# Binder variants against a Jiangella DUF4913 domain-containing protein

The target is a DUF4913 domain-containing protein from Jiangella.

Target sequence: MGHMSDSAGRDEAAELLALSDEELGRTMRTAMTDPRQLDPPPTTDKDGNPLARLDLNRPPPSTDDPLVRLCYALLAELPEHWQKATVDVGAAADEVRMFVVVRMPGEGHHYRNLHYLPAVAEAAAALRRSMYEAGGRGAWYRAMIQLYRDGTALPHYHFDEEPFLHWGPGEVELLRRDHELYPRDSEHLPPWHPVSPTEPPA

Starting minibinder sequence: EDVTLQEVFSFVVDQDNNLTKSQIAESKVVVHRLGLADGGLKDEARFLLKYLNNIAREYHPDMEIIEYDLD

The two are predicted to dock like this:
């Protein structure tokens, strides 16, 4: 049951790590020879809530919905014939770090990375500010927003995941400042957080 | 049968939310080795490892996340 299911991932990782480069390459090639169709856009999020849907055939409307504003900022940057776009955000304080990946049609390289998107970054920061839960979880550190070609926007928010790929004194300072700007109750601080208690509360 | 980071990246982006647990695990090991073998690939490899972890967390909540460090 859960114990066997939980340990299967470690066992598979250990087996894969033991493979030679040649063996691993063959395994990966086999996995890649079965391409899949893009799934239809979802109609609800995983909790059954309705999703925003942009009308891609009209100019962007004036709106104060931060997720919709982010999606229109992204839409303005998308190359012709895009099929799906993903914004992956890690944020703390006034810092937003993001990657934007666009699924493209065709053989070979089915994607593009988009760079230097200050309007999207600002919209992501605005979304994060709008979602601050005072007296609770604070603001999320990571988000992944998927925009489908039919205009469906599917957000994912992670309040307890580390925001940045690299850790140094600058990132520690960003997280301390973030806690000043968007405080969390101590029970909502992840154990990796620089201000997390070194000893448990009484 | 040398797999390139670009090929794995294209595969991951093409499958995206439909990646199985095994495909995620296989992709992460391949990406980790490519990032270790070529320092010029490390930033893209780190991003792709994070991307795969996000997919795993969202769509495979019973999957244990194994962190691979390229530092």
């Amino acid at each position: 049951m859960g114990h066997m299911s939980d340990s299967a991932g470690r066992d598979e990782a250990a087996e894969l790590l033991a493979l030679s480069d040649e063996e691993l390459g063959r395994t990966m090639r086999t996995a890649m020879t079965d391409p899949r169709q893009l799934d239809p856009p979802p109609t609800t999020d995983k909790d059954g809530n309705p999703l925003a849907r942009l009308d891609l055939n009209r100019p962007p409307p004036s709106t104060d919905d931060p997720l919709v504003r982010l999606c229109y900022a992204l839409l303005a940057e998308l190359p012709e014939h895009w099929q799906k776009a993903t914004v992956d955000v890690g944020a703390a304080a006034d810092e937003v770090r993001m990657f934007v990946v666009v699924r493209m049609p065709g053989e070979g390289h089915h994607y593009r990375n988009l760079h230097y998107l200050p309007a999207v970054a600002e919209a992501a920061a605005a979304l994060r500010r709008s979602m601050y839960e005072a007296g609770g979880r604070g603001a999320w550190y990571r988000a992944m927003i998927q925009l489908y070609r039919d205009g469906t926007a599917l957000p994912h928010y992670h309040f307890d995941e580390e925001p940045f790929l690299h850790w140094g004194p600058g990132e520690v300072e960003l997280l301390r400042r973030d806690h000043e700007l968007y405080p969390r109750d101590s029970e909502h601080l992840p154990p990796w957080h620089p201000v997390s208690p070194t000893e448990p509360p009484a | 049968e040398d797999v390139t980071l670009q090929e794995v990246f294209s595969f991951v982006v093409d499958q995206d939310n439909n990646l199985t647990k095994s495909q995620i695990a296989e992709s992460k090991v391949v990406v980790h080795r490519l990032g270790l073998a070529d320092g010029g690939l490390k930033d893209e490899a780190r991003f792709l490892l994070k991307y795969l972890n996000n997919i795993a967390r969202e769509y495979h909540p019973d999957m244990e996340i194994i962190e691979y460090d390229l530092d």

All structures and outcomes here are computed predictions, not laboratory measurements.

## Round 1: D14E + R33L + E44K

With D14E + R33L + E44K, predicted binding is far weaker, so the starting design stays. The variant cannot be placed reliably on the target. Originally, binder D14 in helix 1 forms a salt bridge with target R103, while R33 in helix 2 pairs with target D21 and hydrogen-bonds to nearby backbone. Binder E44 in helix 3 hardly participates. Leucine cannot replace arginine's polar contacts, making R33L a plausible but unisolated cause.

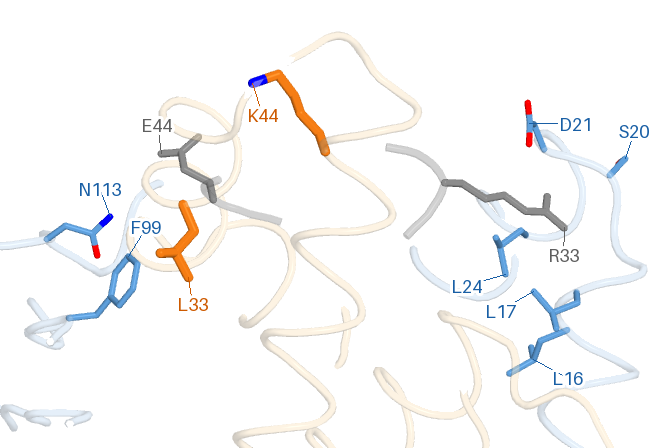
R33L and E44K laid onto the earlier pose, with old side chains gray, new ones orange and target residues, including D21, L24 and N113, blue. Only one of the repeated predictions is pictured each time, with dashes for its possible hydrogen bonds; only those that persist from model to model count as bonds in the text.

## Round 2: F9Y + T20I + Y51L

F9Y + T20I + Y51L is predicted to be very damaging and is dropped. Beforehand, binder F9 in helix 1 rests against target V101 and Y111, Y51 in helix 3 meets target T86, and loop residue T20 has no consistent partner. An added hydroxyl or a lost ring might disturb packing on these target strands, but there is no dependable model of the new complex.

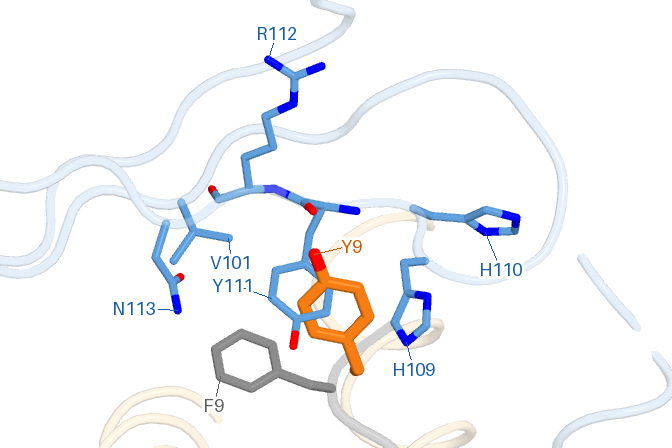
F9Y laid onto the earlier pose, near target V101, Y111 and N113.

## Round 3: E26L

E26L makes predicted affinity much higher and is carried forward. The binder's glutamate in helix 2 lies against target L16 and T27, close to the negative charge of target E12. Leucine keeps that packing and adds target M28. The gain probably comes from removing charge repulsion and putting a nonpolar side chain on a largely hydrophobic patch.

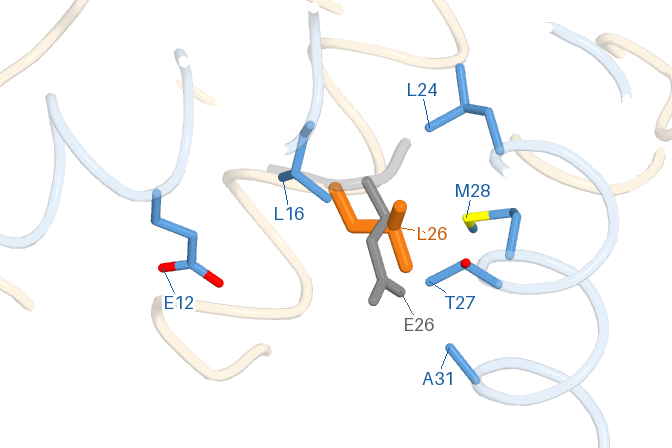
E26L with target E12, L16, T27 and M28.

## Round 4: R57Y

Predicted binding is essentially unchanged by R57Y, and the best design so far keeps arginine. In helix 3, binder R57 forms a salt bridge with target E161. Tyrosine hydrogen-bonds to the same glutamate and also touches target H158, which may offset the lost charge pair.

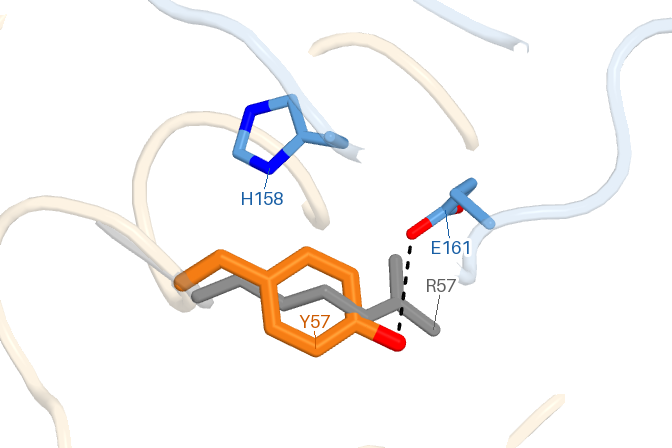
R57Y beside target H158 and E161.

## Round 5: Q15D + L26W

Q15D + L26W is predicted to weaken binding greatly, and neither change is kept. In helix 1, binder D15 replaces a hydrogen bond to target R36 with a salt bridge, but approaches the like-charged target D39. Binder W26 retains leucine's partners and reaches target A31. Repulsion or the bulky ring could be responsible, so extra contacts need not mean a better fit.

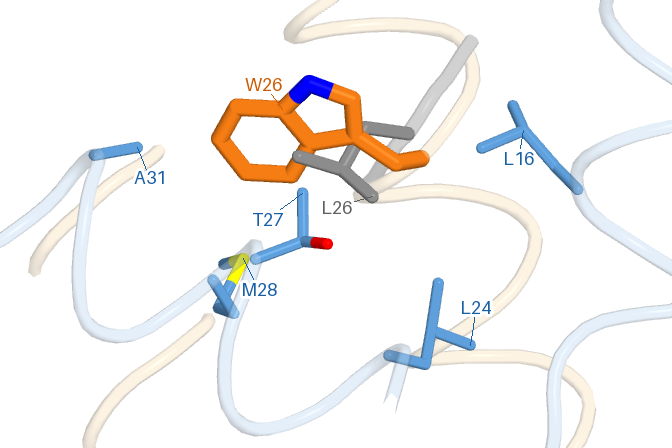
L26W among target L16, T27, M28 and A31.

## Round 6: F11I

Predicted affinity is far lower with F11I, so phenylalanine stays. Binder F11 in helix 1 lies across target M28 and M32, whereas isoleucine reaches only M32. Binder V3 also loses its contact with that methionine. A broad aromatic ring seems to cover these flexible, sulfur-containing side chains better than a shorter, branched group.

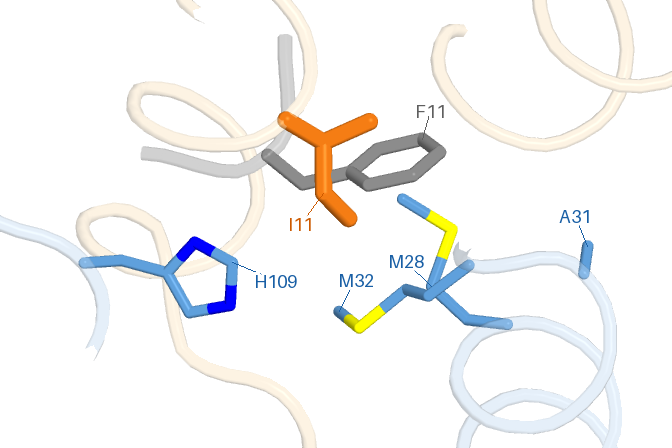
F11I with target M28, A31, M32 and H109.

## Round 7: S10E + F11Y

S10E + F11Y improves predicted binding and gives the best design so far. In helix 1, binder S10 only grazes the target, while E10 lies along target F99, V101 and Y111 and hydrogen-bonds to N113. Binder Y11 preserves the ring's contacts with target M28 and M32.

The binder also shifts: its Q6 gains a hydrogen bond to target N113, and its F9 leaves target V101 and Y111. Glutamate's longer reach may help, but neither change is tested alone.

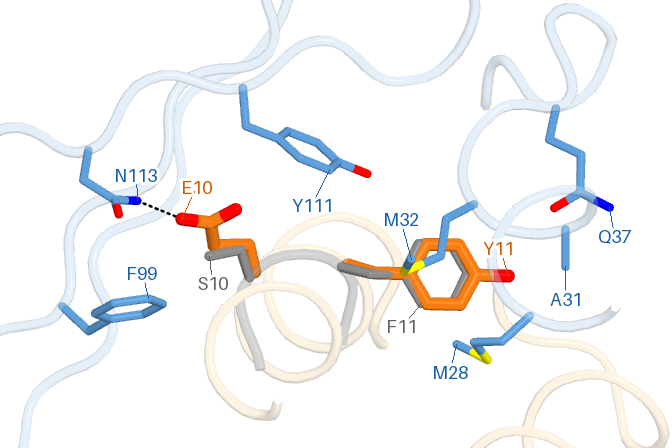
S10E and F11Y near target M28, M32, F99, Y111 and N113, with the old binder laid onto the new pose.

## Round 8: F47Y

F47Y is predicted to be tolerated, without a gain, and is not adopted. Binder F47 in helix 3 sits against target R142, F164 and L165. Tyrosine keeps the hydrophobic contacts and hydrogen-bonds to R142. Meanwhile, binder Y51 loses its hydrogen bond to target D88, so the effects may cancel.

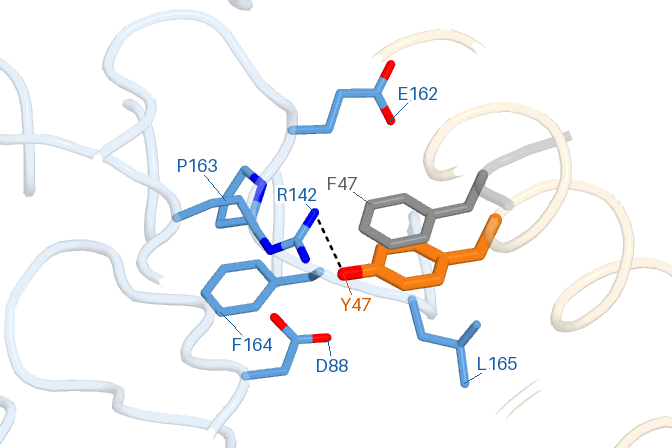
F47Y near target D88, R142, F164 and L165.

## Round 9: Y11N

Y11N sharply reduces predicted binding and is discarded. The binder's tyrosine covers target M28 and M32, and with asparagine there is no trustworthy bound arrangement. A small polar amide is probably a poor partner for methionines. Together with F11I, this suggests that binder position 11 needs an aromatic ring.

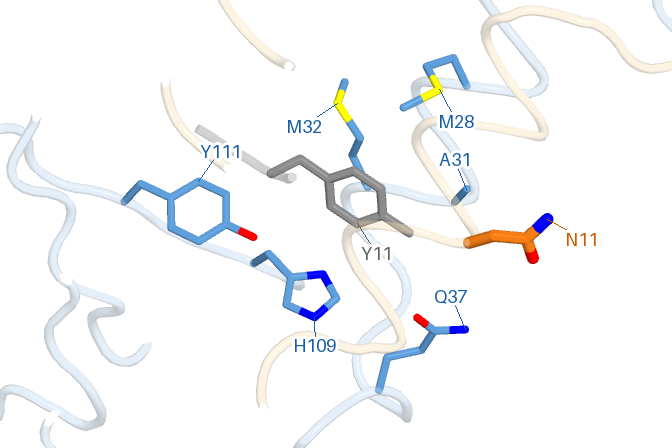
Y11N laid onto the earlier pose, near target M28, M32 and H109.

## Round 10: E64H

With E64H, predicted binding is much weaker, so glutamate remains. Binder E64, in the loop after helix 3, forms a salt bridge with target R10. The histidine variant cannot be positioned with confidence. Histidine is mostly neutral, and losing the charge pair may release an anchor for the binder's tail.

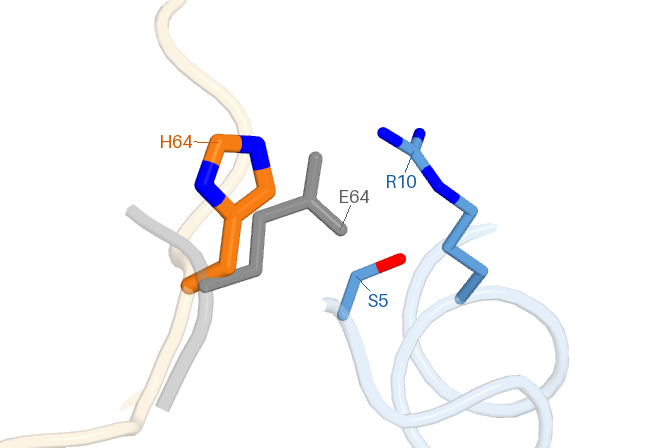
E64H laid onto the earlier pose, beside target S5 and R10.

## Round 11: L26R + V30A

Predicted affinity is much lower for L26R + V30A, and the pair is set aside. Both helix 2 positions keep their partners: target L16, T27 and M28 for position 26, and target L24 and M28 for position 30. These contacts therefore do not explain the drop. Arginine may bring charge into a nonpolar patch, and alanine may fill less space than valine.

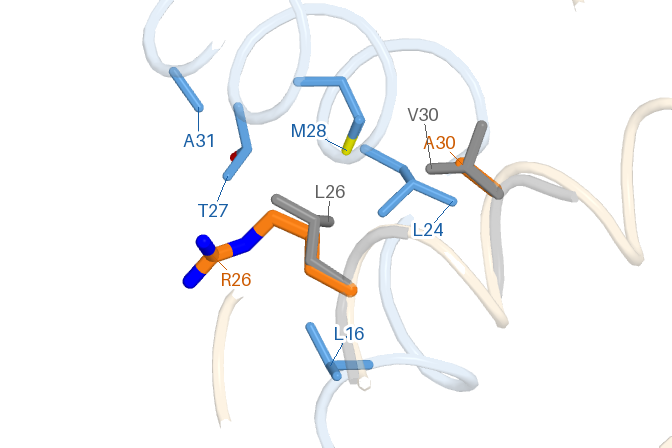
L26R and V30A with target L16, L24, T27 and M28.

## Round 12: S27Q + F47A + N54D

S27Q + F47A + N54D is predicted to be highly damaging and is not kept. In helix 2, binder Q27 makes fuller contact with target M28 than serine does. In helix 3, however, A47 loses target R142 and F164, retaining only L165. Binder D54 trades a hydrogen bond to target E161 for a like-charge encounter. Either helix 3 change could account for the loss.

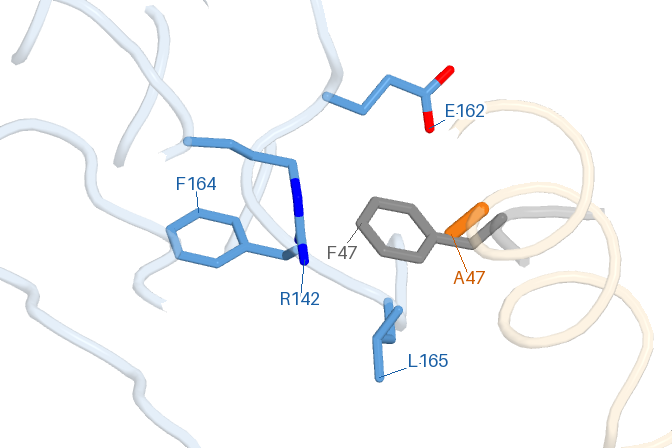
F47A with target R142, E162, F164 and L165.

## Round 13: Q6E + E10A + D43E

Q6E + E10A + D43E leaves predicted binding about the same, so the best design so far stands. Binder A10 keeps target F99 and V101 but loses Y111 and N113. Nearby, binder E6 preserves the hydrogen bond to target N113 and adds F99, while E43 in helix 3 gains a hydrogen bond to target H166. Either glutamate at binder position 10 is dispensable or the other changes compensate.

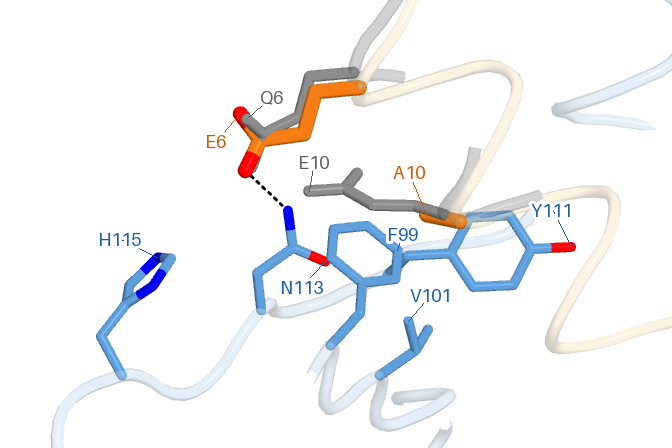
E10A and Q6E near target F99, V101, Y111 and N113.

## Round 14: E1M + F9R + Y11F

Predicted binding is stronger with E1M + F9R + Y11F, and all three changes carry forward. At the binder's N-terminus, methionine exchanges glutamate's salt bridge with target R29 for packing against target D21, L24 and G25. Binder R9 touches target F99, as phenylalanine does before it. Binder F11 keeps target M28 and M32 and adds H109. Broader nonpolar coverage may explain the gain, although no single change can take the credit.

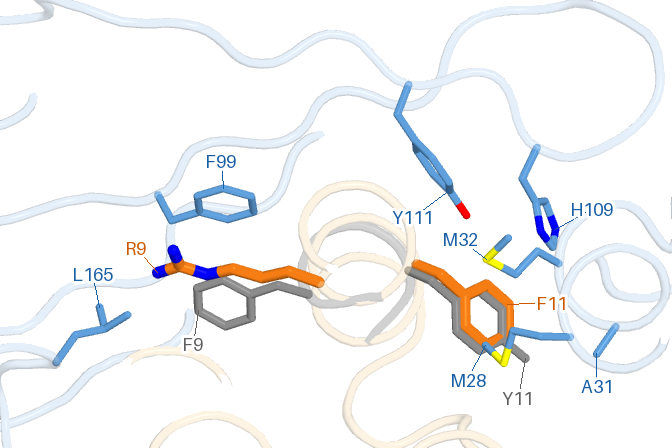
Y11F and F9R with target M28, M32, F99 and H109.

## Round 15: E10Y + Q15I + E44D

E10Y + Q15I + E44D is predicted to be neutral and is not adopted. Binder Y10 meets target F99, V101, Y111 and N113, just as glutamate does. Binder position 15 stays at the fringe of the interface, and position 44 still contacts target L165. These largely unchanged partners fit the outcome and suggest that position 10 accepts varied chemistry.

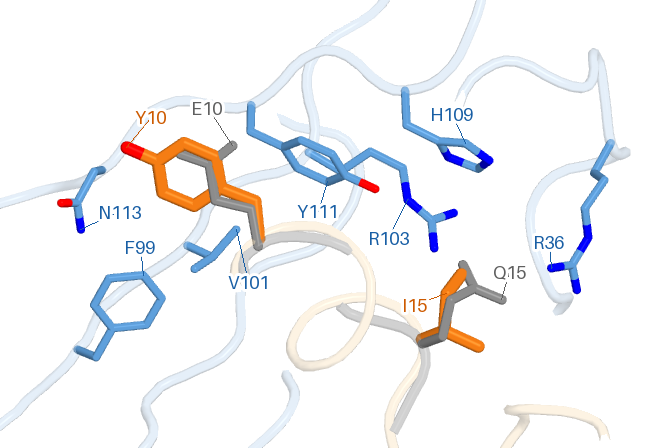
E10Y and Q15I near target F99, V101, R103, Y111 and N113.

## Round 16: L26I + K50R + E64F

L26I + K50R + E64F is predicted to weaken binding severely and is rejected. Binder I26 keeps leucine's partners, but R50 in helix 3 loses lysine's salt bridge to target E162, and F64 loses the one to target R10. Neither finds a stable replacement. The binder also shifts, and its M1 leaves target L24 and G25. Given E64H, position 64 is a reasonable suspect, though the other changes may contribute.

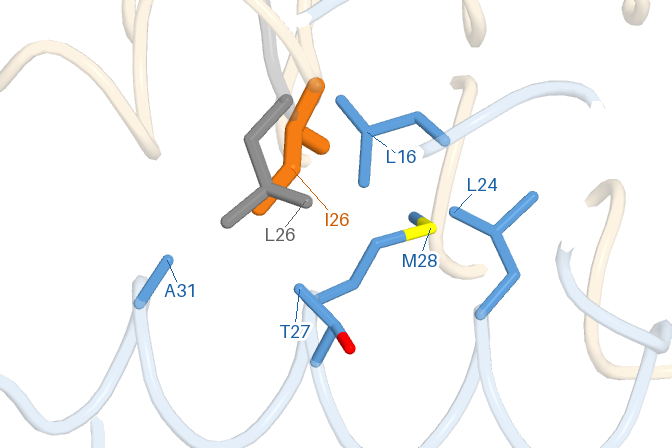
L26I among target L16, L24, T27 and M28.

## Round 17: N17P + S27T + Y51K

Predicted binding is roughly unchanged with N17P + S27T + Y51K, so these changes are left out. In the loop after helix 1, binder P17 keeps asparagine's contact with target H156, while T27 meets target M28 more fully than serine. Binder K51 gives up tyrosine's packing against target M144 for a salt bridge with target D88. The nearby positive charge of target R142 may offset that attraction.

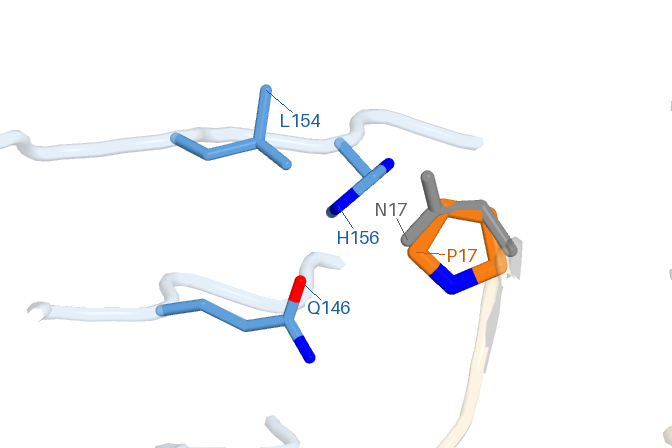
N17P beside target Q146, L154 and H156.

## The best design overall

The round 14 design ranks highest, with predicted binding far stronger than that of the start. It carries E1M + F9R + S10E + E26L, with position 11 back to phenylalanine.

Final sequence: MDVTLQEVREFVVDQDNNLTKSQIALSKVVVHRLGLADGGLKDEARFLLKYLNNIAREYHPDMEIIEYDLD

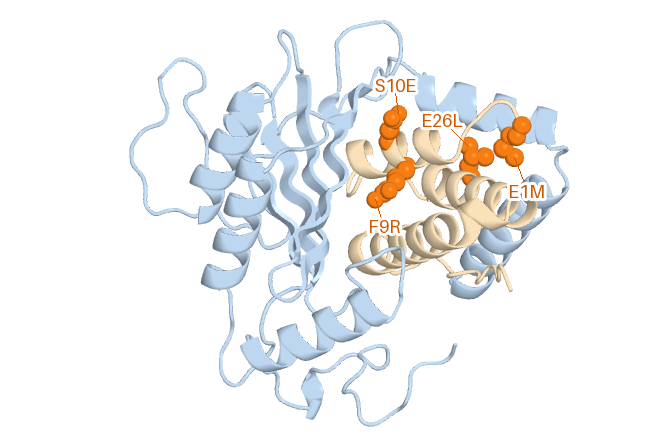
The final complex, with the target pale blue, the binder pale orange and side chains that differ from the start as orange spheres.

## What this target wants from a binder

The predictions favor nonpolar coverage of the target's helical patch around L16, L24, M28 and M32. Leucine at binder position 26 is clearly preferred to glutamate. Tryptophan, arginine and isoleucine there all appear in poor variants, though always with other changes. Binder position 11 favors phenylalanine or tyrosine over isoleucine or asparagine. Binder M1, V3, V8, V29 and V30 complete this surface.

The models also favor complementary charges, most clearly binder E64 opposite target R10. Binder D14, R33 and K50 pair with target R103, D21 and E162, respectively, and look worth keeping, although that evidence comes from combined changes. The same caution applies to an aromatic ring at binder position 47, against target R142, F164 and L165.

Binder positions 10 and 57 appear more forgiving. Overall, the predictions argue against shrinking the aromatic residues at binder positions 11 and 47, removing the acid at position 64, or placing acidic side chains close to target E12 and, less certainly, target D39 and E161.